# Designing a nanobody against a Sel1 repeat protein

The target is a Sel1 repeat protein from Cardiobacterium hominis.

Target sequence: MGLLYTYGKNGVPHDDKKALEWFKKAAAQNEAFAQYNIAIAYGLGKGVPRDFDKQREWLEKSAAQNFAPAEKMLKELDGISKAYGNK

Starting nanobody, numbered sequentially like the target and not by an antibody scheme: QVQLVESGGGLVQAGGSLRLSCAASERTDDYIYMGWFRQAPGKEREFVAAINTYRGSTDYADSVKGRFTISRDNNKNTISLQMNSLKPEDTAVYYCAASLNGFSSSSEDEYRHWGQGTQVTVSS

The predicted pose of the binder on its target:
Amino acid sequence: MGLLYTYGKNGVPHDDKKALEWFKKAAAQNEAFAQYNIAIAYGLGKGVPRDFDKQREWLEKSAAQNFAPAEKMLKELDGISKAYGNK
Amino acid sequence: QVQLVESGGGLVQAGGSLRLSCAASERTDDYIYMGWFRQAPGKEREFVAAINTYRGSTDYADSVKGRFTISRDNNKNTISLQMNSLKPEDTAVYYCAASLNGFSSSSEDEYRHWGQGTQVTVSS
Repeated sequence: MGLLYTYGKNGVPHDDKKALEWFKKAAAQNEAFAQYNIAIAYGLGKGVPRDFDKQREWLEKSAAQNFAPAEKMLKELDGISKAYGNK
Repeated sequence: QVQLVESGGGLVQAGGSLRLSCAASERTDDYIYMGWFRQAPGKEREFVAAINTYRGSTDYADSVKGRFTISRDNNKNTISLQMNSLKPEDTAVYYCAASLNGFSSSSEDEYRHWGQGTQVTVSS
């Protein structure tokens, strides 16, 4: 998973779609870190259109493996959902 | 909502060393990347170093590899930057930053939380 860009600027690639491709490959190997970052992509619209239902699906996969950032984000989303009645 | 506060900057002779610290108001393992950036007068802010809080892996700008070491202390909610063999061109304001995602360790656009910075000046 050390495939993330070290470049930041001016013709050096920083490509959300390429990063997402790498996360998808790692997520196919059931890596919780990658599943979490796919969820982030859907929540922010990074390399894919924003989709909060898909964000939750991927967070659930990651949290099922006890990845702490995913568990925290799911609890926050569940709190919002209960406060407003439904998804 | 995390607050980041840098310390340890100062004036040092070329060839010397400094250790910067960044205190975070929240646990550092709530973030995916924590890192250091710097901005010299008249230049754009540039990446220096980052640590992945989940994997522990580190990334460095080419200009500092072998001289700088980033580390994290979970017990104190801090990250540190050990800077050795300092050169005048390392003179800059150094900023601590944190990111909630793993898309890039080195792109400043992915870092949403920033400290106010600490000055490092390396004399001839």

All structures and binding outcomes here come from computation, and none has been measured.

## Design 1

What does N101L, in the nanobody's CDR3, do to the starting design?

Prediction: It is expected to reduce affinity. N101 only grazes the target's N37 and I40, yet with leucine in its place the complex cannot be modelled with confidence. Such light contact does not explain the loss, though the site may need a polar side chain. The starting design remains the incumbent, the best so far.

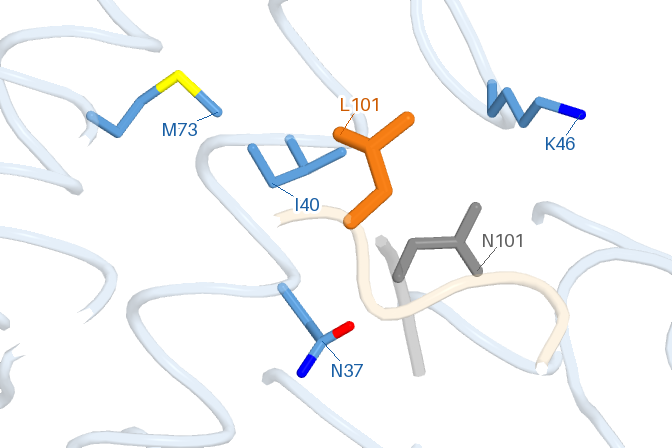
N101L near the target's N37, I40, K46 and M73, with the old side chain gray, the new one orange and target residues blue. Dashes in these pictures mark polar contacts in a single prediction; a bond that most other predictions lack is treated as absent in the text.

## Design 2

How does the CDR3 combination F103Y+S107I+E110K fare?

Prediction: The calculation strongly disfavors it and yields no reliable pose. In the incumbent, F103 nestles among the target's A19, F23, N37, A41 and K46. The binder's S107 and E110 both hydrogen-bond to target H14, and E110 forms a salt bridge with K46. Isoleucine cannot make that side-chain hydrogen bond, and lysine would put a positive charge beside K46. Any of the mutations could be responsible, and none is kept.

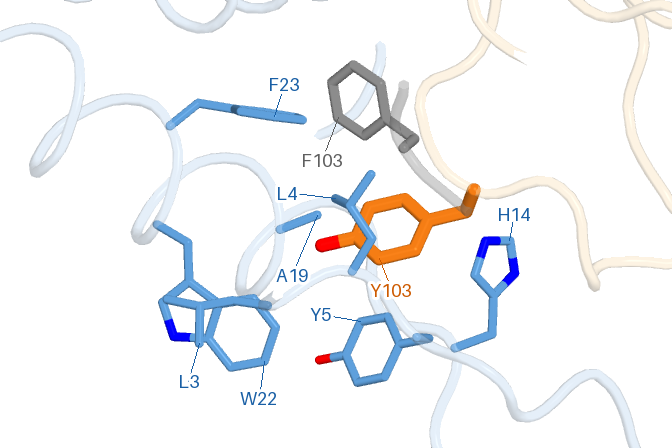
F103Y, laid onto the incumbent's pose, with target residues including H14, A19, W22 and F23.

## Design 3

What follows from Y54R+R55E+E110I, spanning CDR2 and CDR3?

Prediction: A large loss is predicted, with no dependable pose. The incumbent's Y54 lies against the target's aromatic F33 and F67, while R55 pairs with target E31 and E110 with target K46. The mutations remove the ring, reverse the charge facing E31 and take away the acid facing K46. Each is a plausible cost, but their shares cannot be separated. The incumbent stands.

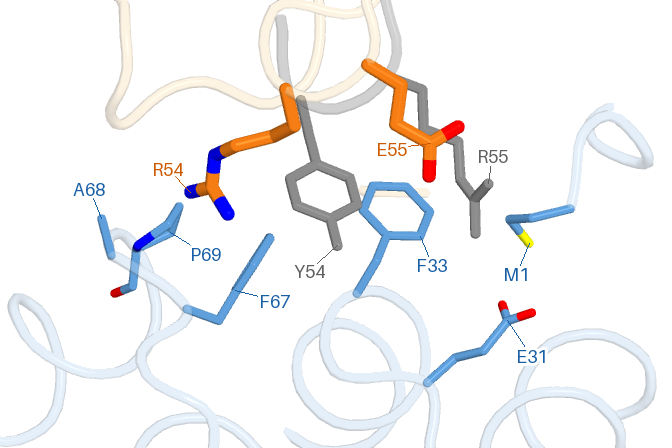
R55E and Y54R, laid onto the incumbent's pose, with target residues including E31, F33 and F67.

## Design 4

What is the effect of S106Y in CDR3?

Prediction: The mutation is predicted to be tolerated, with essentially no change. Serine brushes the target's Y7 and G8, and tyrosine brushes V12 and H14 instead. The ring apparently finds room but no surface to settle against. Serine stays.

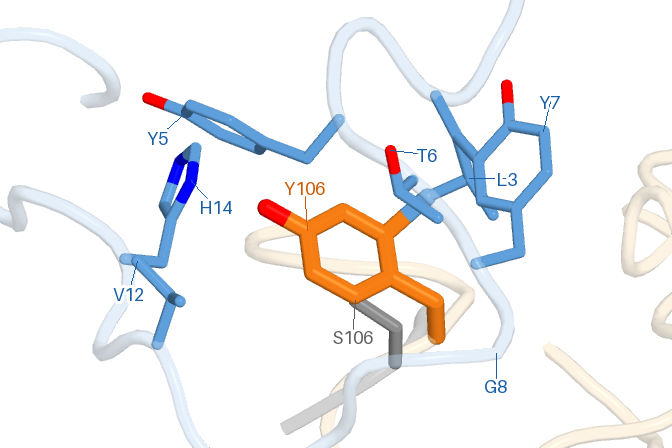
S106Y with target residues including Y7, G8, V12 and H14.

## Design 5

How does Y54F+F103I+S106Q, in CDR2 and CDR3, compare with the incumbent?

Prediction: It is predicted to be highly damaging, and the binder's placement becomes uncertain. Y54F keeps the ring that meets the target's F33 and F67, and position 106 has already accepted a larger residue. Suspicion therefore falls on F103I, which puts a shorter, branched side chain where a flat ring fits between target F23 and A41. This design does not isolate that mutation, and all three are dropped.

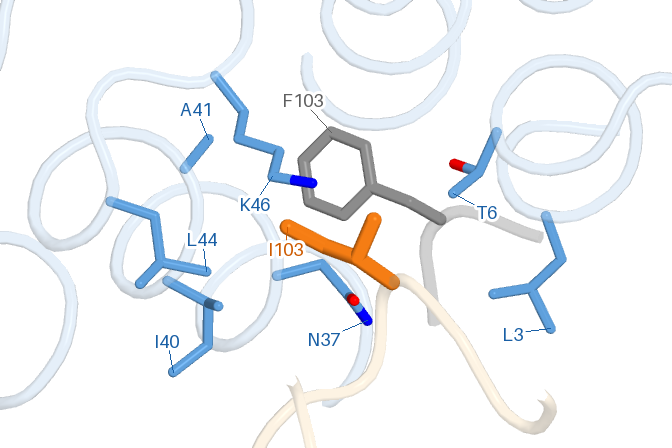
F103I with target residues including N37, I40, A41 and K46.

## Design 6

What happens with I32F in CDR1?

Prediction: This mutation is expected to enhance affinity. Isoleucine sits against the target's F33, Y36 and F67, and phenylalanine keeps the same partners. The gain probably comes from a better fit, since a broad ring can cover more of an aromatic patch. I32F is carried into the new incumbent.

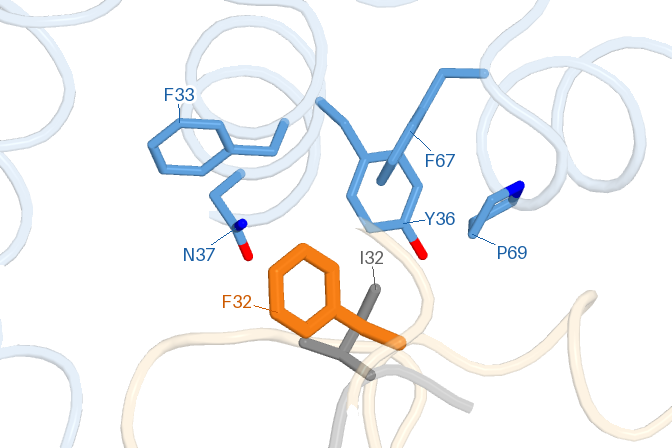
I32F with target residues including F33, Y36 and F67.

## Design 7

What does S57I in CDR2 do?

Prediction: The calculation favors it. Serine has no lasting contact with the target, and isoleucine just reaches target L4. Meanwhile the binder's S107 loses its hydrogen bond to target H14, and E110 no longer rests against that histidine. A little hydrophobic contact may help, but these changes do not readily account for the gain. S57I joins I32F in the incumbent.

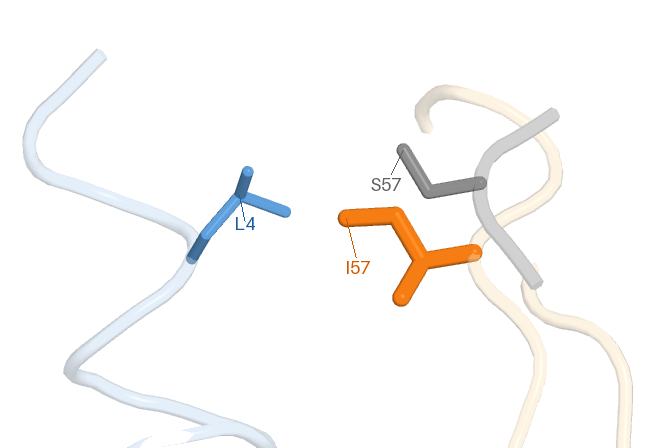
S57I with the target's L4.

## Design 8

How does the nanobody respond to Y33W in CDR1?

Prediction: Affinity is expected to fall sharply. Neither tyrosine nor tryptophan makes steady contact with the target, so the contacts offer no explanation. One possibility is that the bulkier ring disturbs the arrangement of the binder's own loops. Y33 is retained.

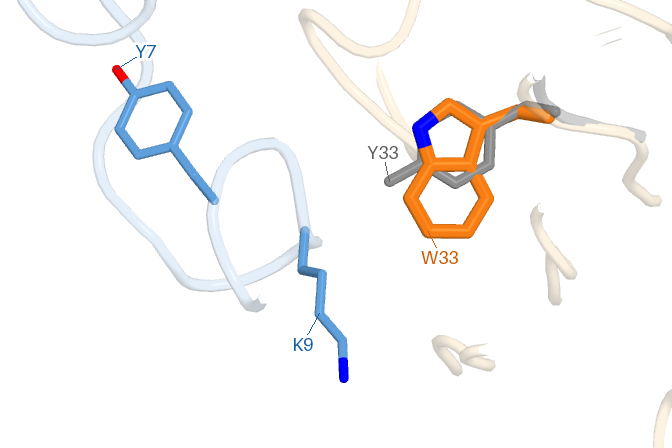
Y33W with the target's Y7 and K9.

## Design 9

What comes of L100F in CDR3?

Prediction: The calculation finds little to choose between the two residues. Both hydrogen-bond through their backbone to the target's Y36, and phenylalanine also reaches the hydrophobic I40, L44 and M73. The ring suits that surface chemically, but its added contact brings no clear predicted gain. The incumbent keeps leucine.

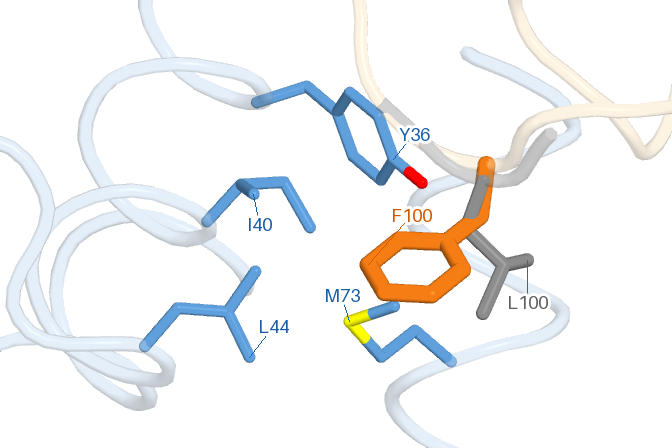
L100F with the target's Y36, I40, L44 and M73.

## Design 10

What is the outcome of N101K in CDR3?

Prediction: It is strongly disfavored by the calculation. In the incumbent, N101 leans on the target's I40, whereas the lysine variant has no trustworthy pose. Target K46 is nearby, so repulsion between positive charges is a reasonable guess. Leucine also fared poorly here, suggesting that the site prefers a polar group without positive charge. N101 stays.

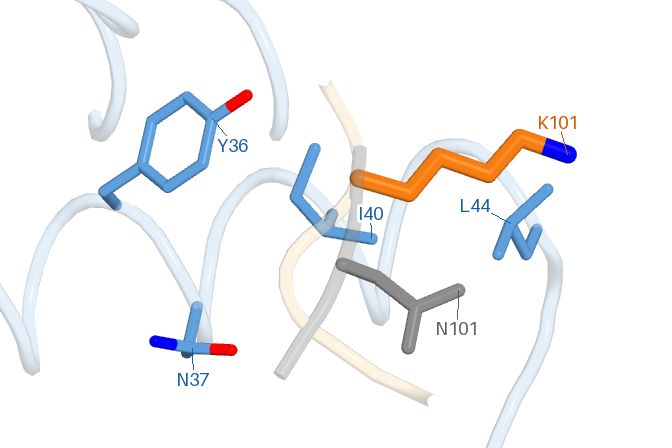
N101K with the target's Y36, N37, I40 and L44.

## Design 11

What does F103Y in CDR3 do on its own?

Prediction: The result is a large predicted loss. Tyrosine keeps phenylalanine's contacts with the target's F23, N37, I40, A41 and K46, but leaves D16 and A19. It gains hydrogen bonds to target T6 and the backbone of N37, and the binder's L100 now reaches K72.

Elsewhere, the binder's F32 parts from target F33, Y54 loses a hydrogen bond to E31, and G102 loses its backbone bond to N37. The pocket seems to accommodate the extra hydroxyl only by unsettling the rest of the interface. F103 is kept.

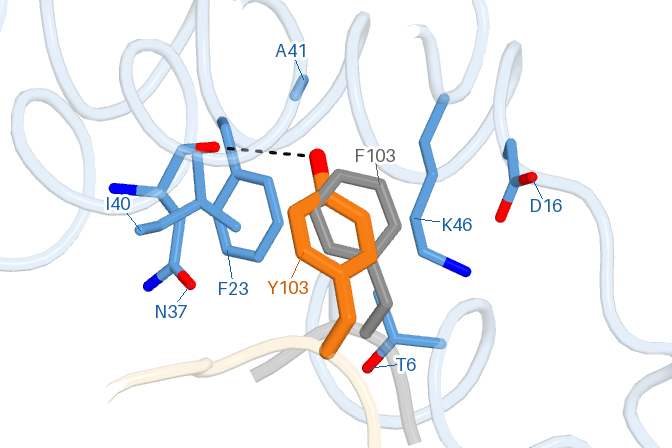
F103Y with target residues including T6, F23, N37, I40 and A41.

## Design 12

Where does D30H+Y31I+F103G, in CDR1 and CDR3, leave the binder?

Prediction: The combination is expected to reduce affinity severely, and no convincing pose emerges. The incumbent's D30 and Y31 both touch the target's K72, and the mutations remove an acid and a ring from beside that lysine. Glycine at 103 would also empty the pocket around target A19, F23 and A41. That seems the likeliest cost, though it is not tested separately. The incumbent is unchanged.

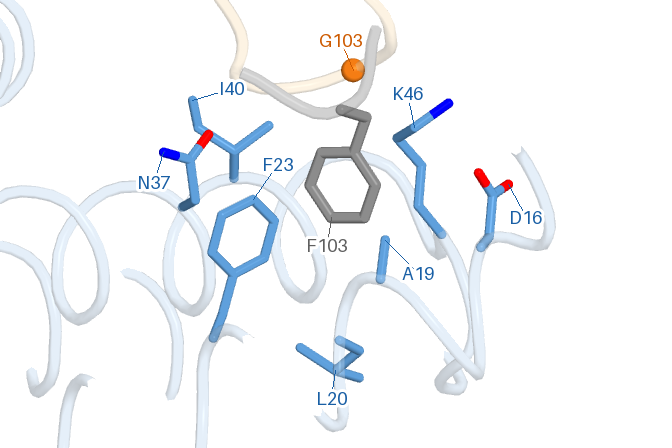
F103G, laid onto the incumbent's pose, with target residues including A19, F23, N37 and I40.

## Design 13

What is the effect of D30Y+L100F+N101E, in CDR1 and CDR3?

Prediction: Together they are predicted to be advantageous. Y30 keeps aspartate's contact with the target's K72 and adds A68. F100 retains the backbone hydrogen bond to target Y36 and covers I40, L44 and M73. E101 extends from target I40 to L44 and forms a salt bridge with K46. The binder's Y31 lets go of K72, and F103 of D16.

L100F alone was neutral, so the gain may come from the tyrosine, the glutamate or the combination. An acid beside K46 also fits the poor showing of leucine and lysine at 101. All three mutations enter the incumbent.

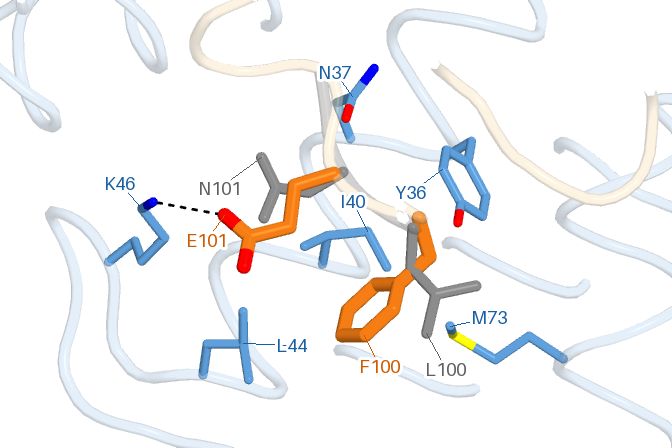
L100F and N101E with target residues including Y36, I40, L44, K46 and M73.

## Design 14

How does Y30I in CDR1 fare?

Prediction: A loss is predicted. Tyrosine spans the target's A68 and K72, while isoleucine touches only K72. The ring's reach therefore appears to matter, and hydrophobic character alone seems insufficient. Y30 stays.

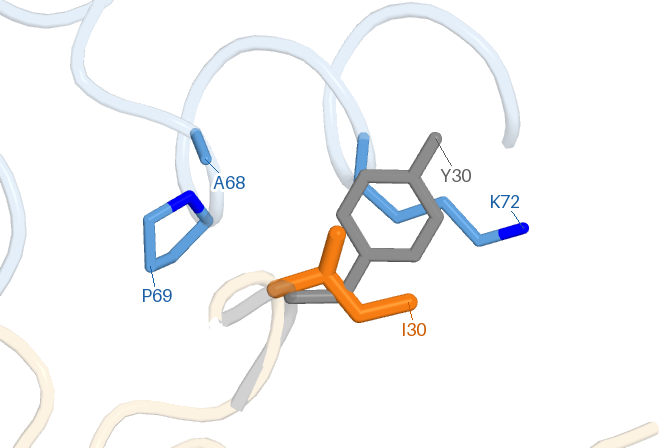
Y30I with the target's A68, P69 and K72.

## Design 15

What results from Y30D+F100L+E101L, in CDR1 and CDR3?

Prediction: The calculation heavily disfavors this set and cannot place the binder reliably. Two mutations restore starting residues, removing the rings that meet the target's A68 and its I40, L44 and M73 patch. The third takes away the salt bridge to target K46. In effect, this is design 7 with leucine at 101, and the uncertain pose echoes design 1. The incumbent holds.

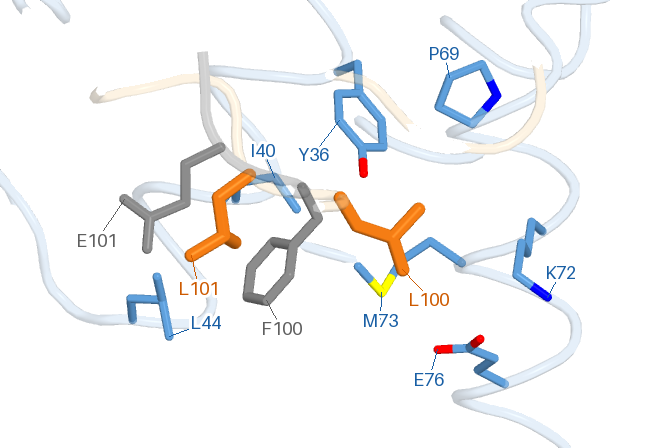
F100L and E101L with target residues including Y36, I40, L44 and M73.

## Design 16

What does D59N, by CDR2, change?

Prediction: Affinity is expected to stay about the same. Aspartate rests against the target's K9, whereas asparagine hydrogen-bonds to the backbone of G8, and the binder's F103 regains contact with target D16. The exchange appears even, suggesting that negative charge is not essential here. D59 remains.

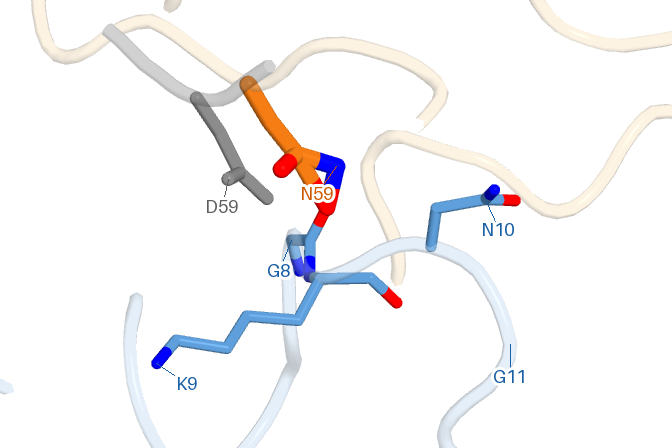
D59N with the target's G8, K9, N10 and G11.

## Design 17

How does Y54I+G102S+R112V, in CDR2 and CDR3, compare with the incumbent?

Prediction: It is predicted to be very damaging. I54 still meets the target's F33 but lacks tyrosine's hydrogen bond to E31. S102 replaces glycine's backbone bond to target N37 with a side-chain bond, and its backbone bonds to Y7. V112 gives up arginine's faint contact with target L44.

The binder also shifts. Its Y33 engages target Y7 and F100 reaches K72, but F100 leaves I40, E101 loses the K46 salt bridge and F103 withdraws from A19. A side chain at 102 may displace CDR3, although no mutation is isolated. None is kept.

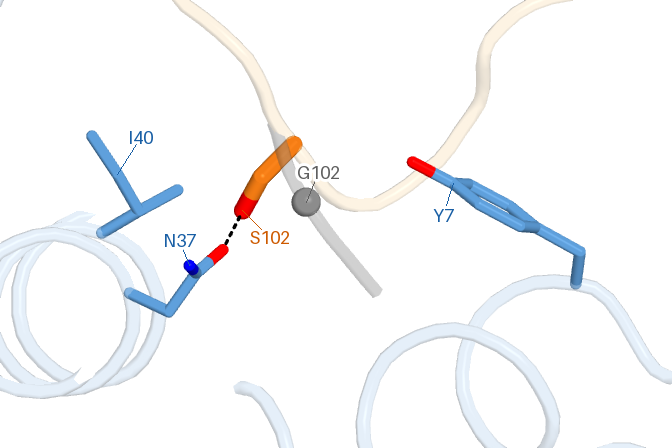
G102S with the target's Y7, N37 and I40.

## The final design

The best design overall is design 13, carrying D30Y+I32F+S57I+L100F+N101E. It shows a large predicted gain over the starting nanobody, and its interface is modelled with confidence.

Final sequence: QVQLVESGGGLVQAGGSLRLSCAASERTDYYFYMGWFRQAPGKEREFVAAINTYRGITDYADSVKGRFTISRDNNKNTISLQMNSLKPEDTAVYYCAASFEGFSSSSEDEYRHWGQGTQVTVSS

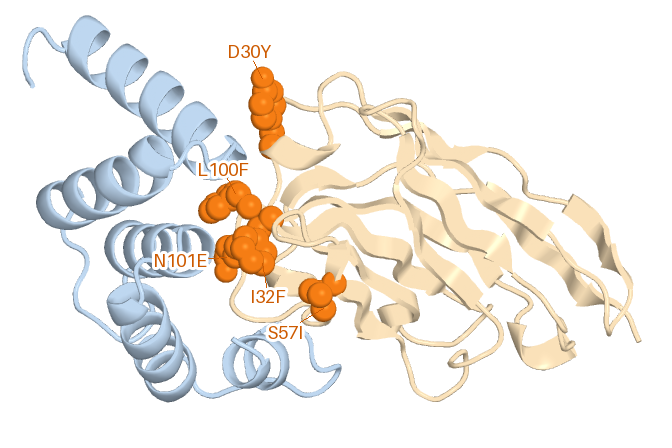
The whole final complex, with the target pale blue, the binder pale orange and side chains that differ from the start as orange spheres.

## What this target wants from a binder

The predictions favor an interface centered on CDR3. Phenylalanine at binder position 103 fills the pocket formed by the target's A19, F23, N37, I40, A41 and K46, and every design replacing it fares far worse. Beside it, the backbones of residues 100 and 102 hydrogen-bond to target Y36 and N37. Acids at 101 and 110 pair with target K46, although their individual contributions are not isolated.

Aromatic side chains are favored in CDR1: phenylalanine at 32 against the target's F33, Y36 and F67, and tyrosine at 30 across A68 and K72. In CDR2, Y54 links target F33 and E31, and isoleucine is preferred to serine at 57 for unclear reasons. There is some latitude at 59, 100 and 106, where the single mutations tried are neutral.

The calculations argue against tyrosine at 103, leucine or lysine at 101, tryptophan at 33 and isoleucine at 30. Replacing Y54, G102 or E110 also calls for caution, though that evidence comes only from combinations. Added contacts alone do not ensure a predicted gain, especially when they disturb the fit of CDR3.